Side-chain substitutions in a minibinder against a Salinicola DUF6314 protein

The binding site on this DUF6314 domain-containing protein from Salinicola poses a mixed chemical problem. Its strands expose aromatic and aliphatic side chains next to charged ones, and the surrounding loops carry a tryptophan and several arginines. A helical binder, here 89 residues long, has to lie across both kinds of surface. Structures and effects alike are computed predictions, with nothing measured in a laboratory.

Target sequence: MNGQPYEIEKLTAIIRLETLLPNLSRFAFSAQSGQASAVGWNGRGEGRIEVTRENHSVRFFESGIFTLDGQTRNAPMRNVYRWDIHPDRIALSHERRGADAAVSLFDLIVENDDTLVSAEVHQCAADAYSARLTLMDDGIDLAWRIVGPRKDERILYHYRTR

Starting binder: MSRRSRRERQREQDEEGIREFRPALVDWLAENEVEYDIVHVLNALNDIFQADPALGRRYIRRLRRAQREGPEALTEVFEDFLELVEASQ

A model of the two together, with the target as the first chain:
């Protein structure tokens, strides 16, 4: 039997992601509503990330600006995301209201050398969350989708080292 | 008048209100330099209409009144809205 090439691949992708996360310093995202959305909206944001690490938890402190399509004025924005690194998965949460009020978003598991996907469709109330993370040498792309009654929201983050 | 027609008119009114509310909120956040989880905030009014349409309509009516009254009234509406959004997490 051909040993454990799949298990080695999984370990390599998580190790690469764990190594890369603290080096990310900038983000840009786009948000797009699909046709199933009742009263959708489109917009984009960009800014900087300050990254901290405690053991196997990495926090992204994001700050920047957001522009709603159809407007010229930029609104300030902040988010705090926590990445918890496990041997076989990455758990993503947001800490908008601090660490004690973290909200779980989804778990990512390795699909192949360069890709992690949400382990299951994560149901939060009436909404279903799913995600795909792509690793690159200088960053990651994180695409996630929220689907609910009359809702289809797609967010694509581009995280980069510089 | 048919029930479907009345329901459809109300839905269109609600959707028009949401289209008014979002740009006004973004402008207010920009003017007051209020930092927030913008994706969550922009989706919140739809979520309110899903769970409690009467509350959603009250926010739309309050917005329309506040737009005529001026910036202090707008601040009252949006701070109240943001407080509700934070509490509903």
């Amino acid at each position: 039997m051909n040993g454990q090439p799949y298990e080695i691949e999984k370990l390599t992708a998580i190790i690469r992601l764990e190594t890369l996360l603290p080096n990310l310093s900038r983000f840009a995202f786009s948000a797009q509503s699909g046709q199933a959305s009742a009263v959708g909206w489109n917009g984009r944001g960009e800014g900087r990330i300050e990254v901290t690490r405690e053991n196997h938890s990495v926090r992204f402190f994001e700050s920047g600006i957001f522009t709603l399509d159809g407007q010229t004025r930029n609104a300030p924005m902040r988010n705090v995301y926590r990445w918890d690194i496990h041997p076989d998965r990455i758990a993503l949460s947001h800490e908008r209201r601090g660490a004690d009020a973290a909200v779980s978003l989804f778990d990512l598991i390795v699909e192949n050398d360069d890709t992690l996907v949400s382990a299951e469709v994560h149901q939060c109330a009436a909404d279903a969350y799913s995600a795909r993370l792509t690793l690159m040498d200088d960053g990651i792309d994180l695409a996630w989708r929220i689907v609910g009654p009359r809702k289809d929201e797609r967010i694509l983050y581009h995280y980069r080292t510089r | 008048m048919s029930r479907r027609s009345r329901r459809e008119r109300q839905r269109e009114q609600d959707e028009e209100g949401i289209r008014e509310f979002r740009p006004a909120l973004v402008d207010w956040l920009a003017e007051n330099e209020v930092e927030y989880d913008i994706v969550h905030v922009l989706n919140a009014l739809n979520d309110i209409f899903q769970a409690d349409p009467a509350l959603g309509r009250r926010y739309i009516r309050r917005l329309r009144r506040a737009q005529r009254e001026g910036p202090e009234a707008l601040t009252e509406v949006f701070e109240d809205f943001l407080e509700l959004v934070e509490a509903s997490q």

Each candidate is compared with the parent sequence, meaning the best design up to that point. All substitutions are in the binder, and target residues are identified as such.

E86W, in helix 4, is predicted to be neutral. The glutamate forms a salt bridge with target R96 and a backbone hydrogen bond to target R97, whereas the tryptophan rests against R97. The new packing may offset the lost polar contacts. The starting design remains the parent sequence.

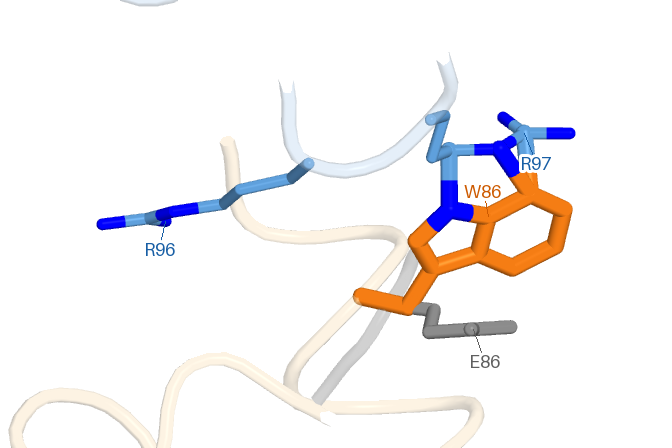
E86W beside target R96 and R97, with the old side chain in gray, the new one in orange and target residues in blue. The close-ups each come from a single predicted structure, whose polar contacts are dashed; the text goes by what most predictions agree on, which may be fewer bonds.

D27E/N43D is also predicted to be neutral and is not kept. In helix 1, the longer E27 loses the hydrogen bond to target Q71. In helix 2, D43 still hydrogen-bonds to target W41, but no longer lies against it and brings a negative charge near target E153. A new hydrogen bond from binder H40 to target R96 may compensate.

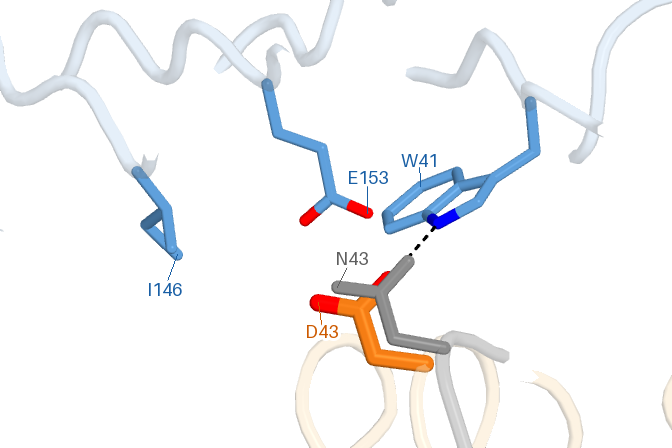
N43D with target W41, I146 and E153.

P23N, in helix 1, is predicted to strengthen binding and gives the new parent sequence. Both residues hydrogen-bond to target Q71 through their backbone, and the asparagine gives up the proline's packing there. Elsewhere, binder E15, R22 and H40 gain contacts with target A38, L68 and Y81, respectively, while hydrogen bonds to target V39 and W41 disappear. The binder may settle differently, but the contacts offer no clear explanation.

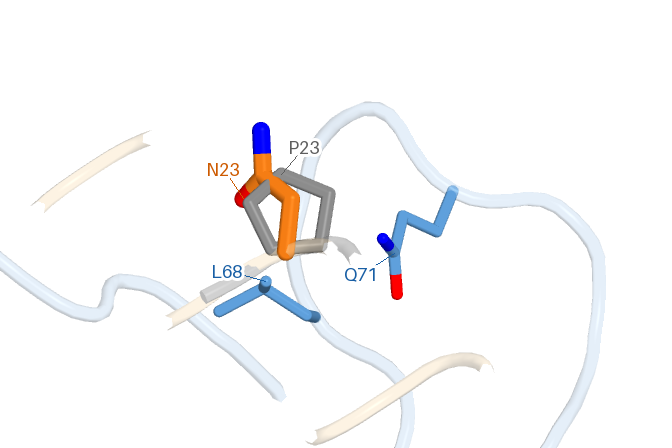
P23N with target L68 and Q71.

V34P/Q89H is expected to be a much weaker binder and is dropped. In the loop after helix 1, V34 only grazes target P76, while P34 makes a main-chain hydrogen bond with target R78. At the C terminus, H89 loses the glutamine's packing against target R96. Farther away, binder E15 loses its salt bridge with target R150, which suggests a shift of the whole binder that either substitution could cause.

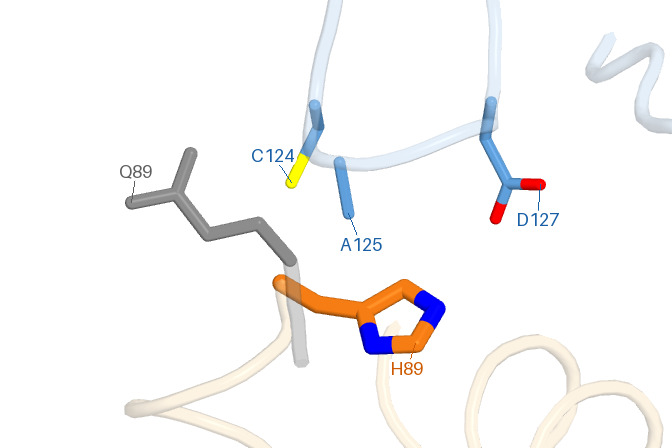
Q89H near target C124, A125 and D127, with the old binder superimposed on the new pose.

Y36V/S88A is predicted to be beneficial, and both substitutions are carried forward. Loop residue 36 pairs its backbone with that of target R78 before and after, and residue 88 in helix 4 has no persistent target contact in either form. Valine favors extended backbones and alanine favors helices, so the gain may lie in the binder's own conformation. The contacts, which change only by loss of the bond from binder H40 to target Y81, do not account for it.

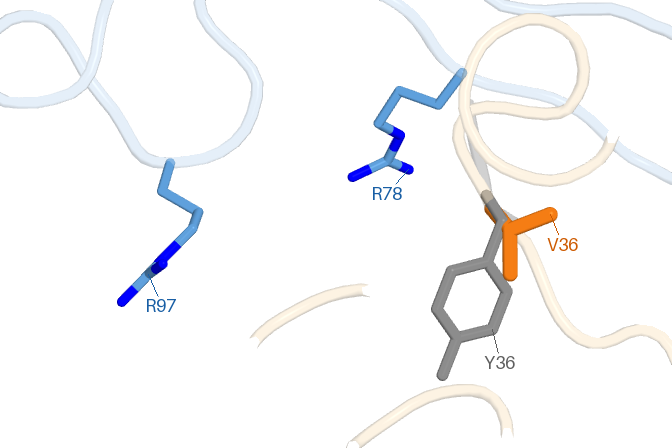
Y36V with target R78 and R97.

I18Y/V34Y is predicted to weaken binding and is set aside. In helix 1, Y18 retains the isoleucine's contact with target V39 and adds packing and a hydrogen bond at the backbone of target G40. Y34, like the valine, hardly reaches target P76. These contacts do not explain the decline, but they show that a design can touch more of the target and still fare worse.

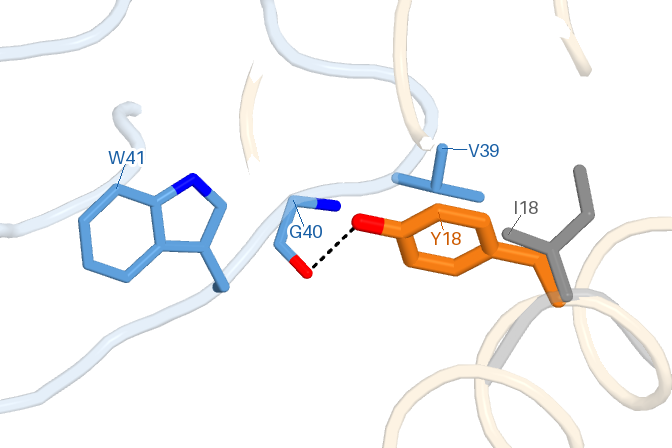
I18Y with target V39, G40 and W41.

D27T/I38M leaves predicted binding about the same, so the parent sequence stands. Threonine preserves the hydrogen bond to target Q71, suggesting that this contact needs no charge. At the start of helix 2, methionine lies against target F66 and M77 as isoleucine does, so this hydrophobic patch appears to accept either shape.

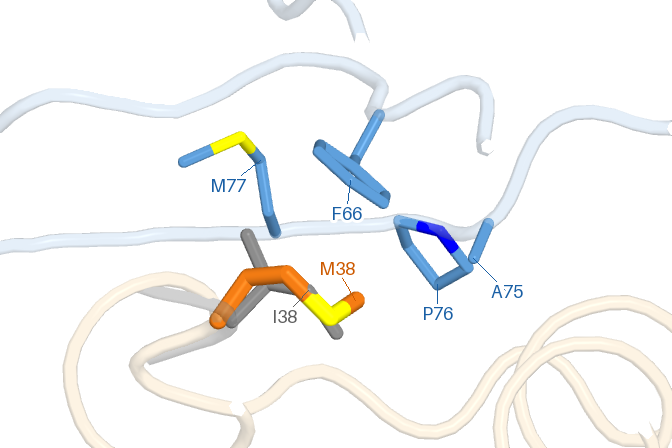
I38M with target F66, A75, P76 and M77.

V39M/L42Q, both in helix 2, is predicted to be deleterious and is not kept. Binder V39 sits against target F29 and W41, while methionine keeps F29 and trades W41 for target I155 and Y157. Q42 stays on target W41 and hydrogen-bonds to target E153, but loses the leucine's contact with target F66. A polar amide among aromatic rings is a plausible cost, although the longer methionine could also disturb the fit.

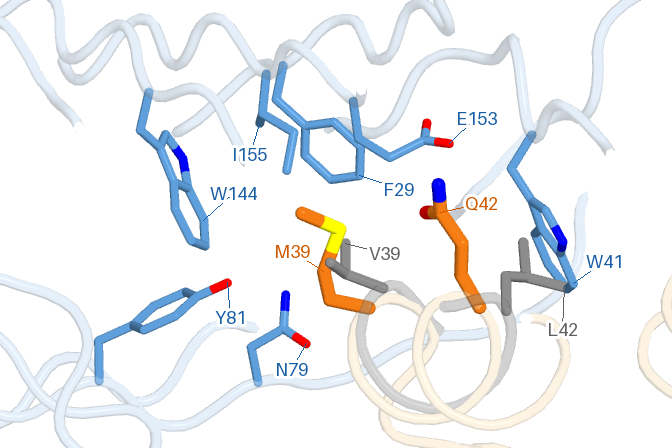
V39M and L42Q among target residues including F29, W41, E153 and I155.

E33N is predicted to be neutral, leaving the parent sequence unchanged. Glutamate and asparagine at this loop position both merely brush target P76, so the charge probably contributes little to the interface.

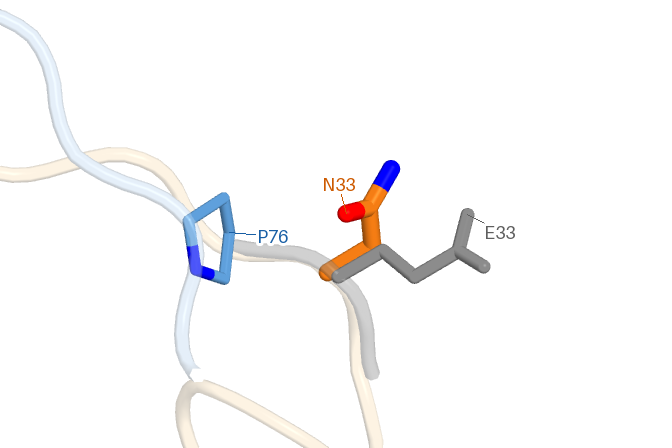
E33N with target P76.

E15L/D37H is expected to be a weaker binder and is discarded. In helix 1, L15 contacts target A38 and V39 but cannot replace the glutamate's salt bridge with target R150. In the loop, H37 keeps the aspartate's partners, target N79 and H94, adding a hydrogen bond to the former and packing against target Y81. The lost charge pair may outweigh these additions, though neither substitution is tested alone.

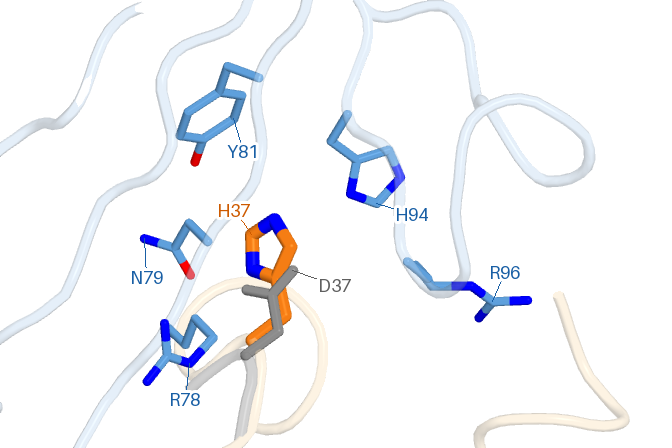
D37H with target R78, N79, Y81, H94 and R96.

N23P/N43F is predicted to strengthen binding and becomes the parent sequence. Position 23 returns to proline and keeps its backbone hydrogen bond to target Q71. N43, which at this stage hydrogen-bonds to target K151, gives way to a ring that lies against target W41, I146, E153 and I155. Covering that largely nonpolar surface is the likelier source of the gain, since proline ranks below asparagine at 23 in the earlier comparison, but this candidate does not separate the two.

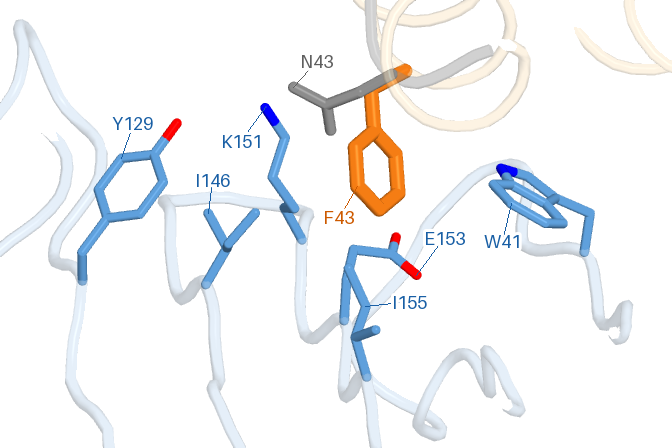
N43F with target W41, Y129, I146, K151, E153 and I155.

A30I/E31Q, near the end of helix 1, is predicted to be deleterious and is not carried forward. Isoleucine adds target N74 to the alanine's contacts with target R73 and A75, while uncharged Q31 loses the salt bridge with R73. As with E15L/D37H, extra packing accompanies a lost acid–arginine pair and apparently fails to repay it. Crowding by the isoleucine is also possible.

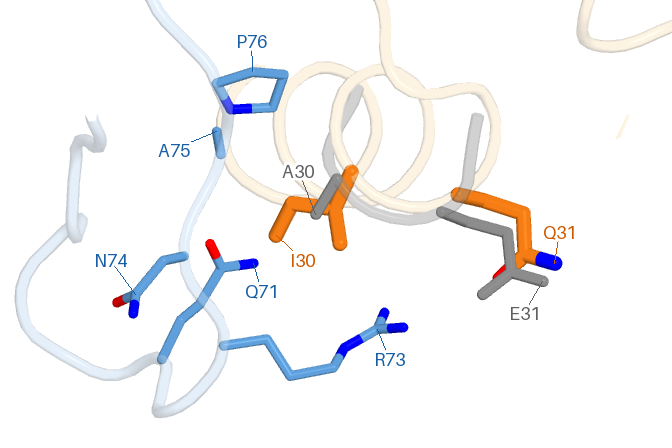
A30I and E31Q with target Q71, R73, N74, A75 and P76.

For P23A/F43L the prediction is neutral, and the parent sequence is retained. Alanine maintains the backbone bond to target Q71. Leucine touches target I146 and E153 but lacks the ring's reach to target W41 and I155. Binder V39 now contacts that I155, and binder D27 forms a salt bridge with target R73, which may make up for the smaller side chain.

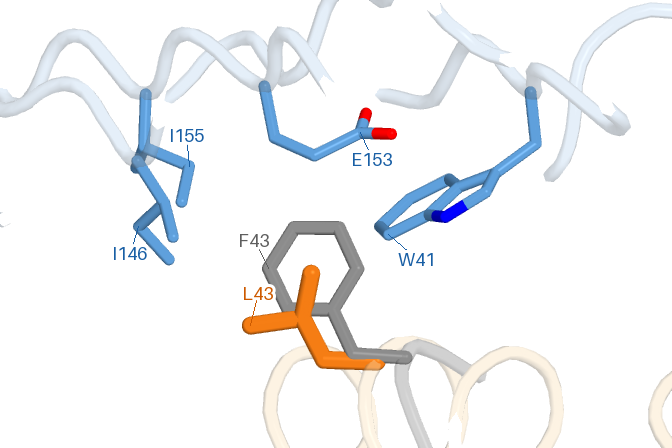
F43L with target W41, I146, E153 and I155.

D27E/F43D is predicted to weaken binding and is dropped. E27 exchanges the hydrogen bond to target Q71 for a salt bridge with target R73. D43 hydrogen-bonds to target W41, but loses target I146 and I155 and puts a carboxylate beside target E153. The same two residues are neutral against a parent sequence carrying N43, so the cost probably reflects lost phenylalanine packing more than charge repulsion alone.

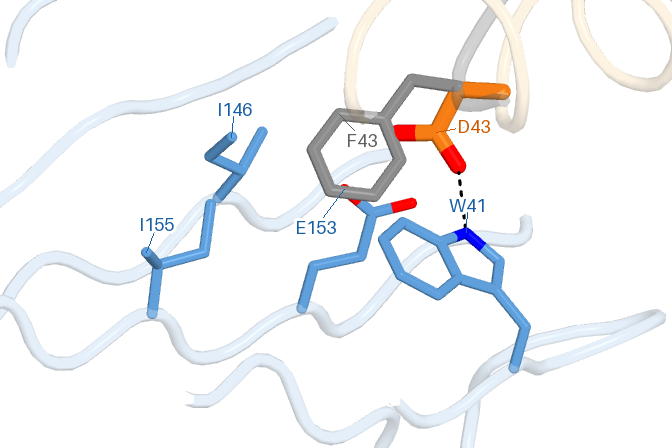
F43D with target W41, I146, E153 and I155.

D47N, in helix 2, is predicted to be neutral and is not adopted. The aspartate forms a salt bridge with target K151 but also sits near the like charge of target D127. Asparagine keeps a hydrogen bond to the lysine, so the lost attraction and the relieved repulsion may roughly cancel.

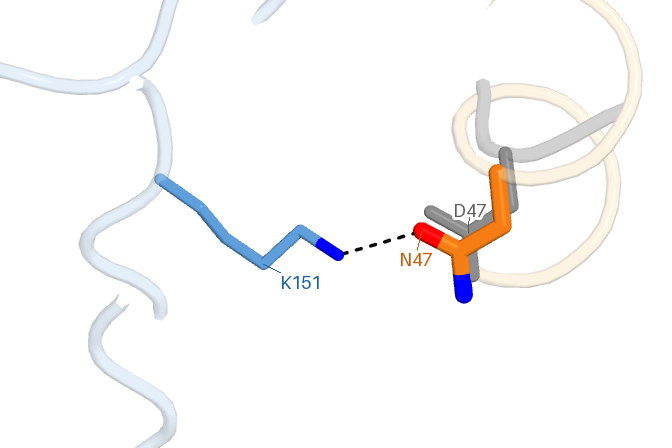
D47N with target K151.

I38V/F43D is expected to be a far weaker binder and is rejected. D43 again replaces broad ring packing with a hydrogen bond to target W41 and a negative charge near target E153. V38 still touches target F66 and M77, with one carbon fewer. The drop exceeds that of D27E/F43D, suggesting that reduced hydrophobic bulk at both positions compounds the loss, although I38V is not tested alone.

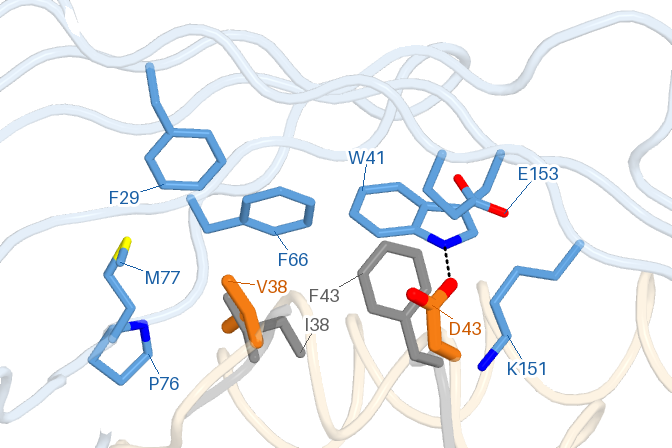
F43D and I38V among target residues including W41, F66, M77 and E153.

V26D/E86M is predicted to be strongly deleterious and is discarded. In the parent sequence, V26 in helix 1 rests on target L68, and binder E86 on target R97. The candidate cannot be placed reliably on the target, so its contacts are unknown. Because position 86 tolerates tryptophan, the more likely cause is the aspartate, whose charge would face a leucine.

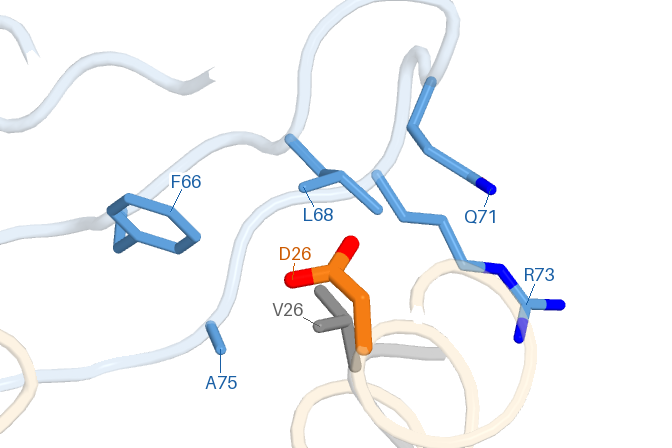
V26D with target F66, L68, Q71, R73 and A75.

F43H is predicted to be neutral, so phenylalanine stays. Histidine keeps the packing against target W41 and E153 while losing target I146 and I155, and binder D37 exchanges its hydrogen bond to target H94 for a salt bridge with target R96. A more polar ring apparently serves about as well here, perhaps because it suits a site bordered by both tryptophan and glutamate.

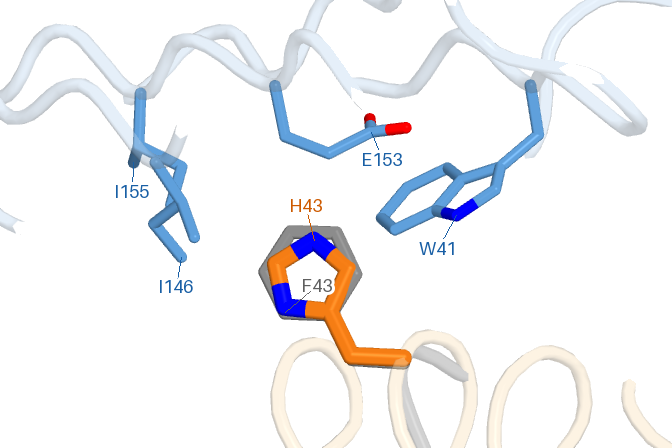
F43H with target W41, I146, E153 and I155.

The best design overall is the N23P/N43F candidate, which is predicted to bind far more strongly than the starting binder. With position 23 back at proline, it differs from the start by Y36V/N43F/S88A.

Final binder: MSRRSRRERQREQDEEGIREFRPALVDWLAENEVEVDIVHVLFALNDIFQADPALGRRYIRRLRRAQREGPEALTEVFEDFLELVEAAQ

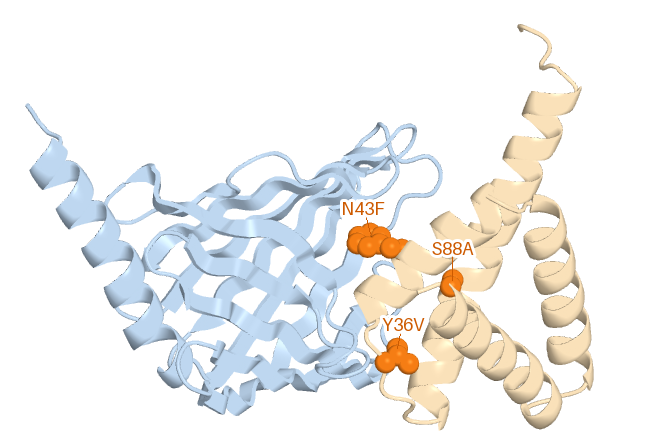
The whole final complex, with the target in pale blue, the binder in pale orange and side chains that differ from the start as orange spheres.

The predictions favor a hydrophobic face on helix 2, with binder I38, V39, L42 and F43 covering target F29, W41, F66, M77, I146 and I155. Position 43 does well with phenylalanine, and about as well with histidine or, alongside P23A, leucine, while designs with asparagine or aspartate there rank lower. Isoleucine or methionine suits position 38. Valine at 38 and the V39M/L42Q pair are best avoided, with the caveat that both appear only in double substitutions.

Around this core, the favored designs keep a nonpolar residue at 26 against target L68, where a charge looks especially risky, and glutamates at 15 and 31 to pair with target R150 and R73. The binder loop at 36 and 37 pairs its backbone with target R78, and V36 is favored together with A88. Candidates with proline or tyrosine at 34 fare worse, though each carries a second change. Positions 23, 27, 33, 47 and 86 each accept at least one alternative and offer the most room for variation. Added bulk along helix 1, as tried at 18 and 30, brings no predicted benefit in these combinations, so the predictions favor preserving the hydrophobic core and its flanking salt bridges over collecting extra contacts at the edge.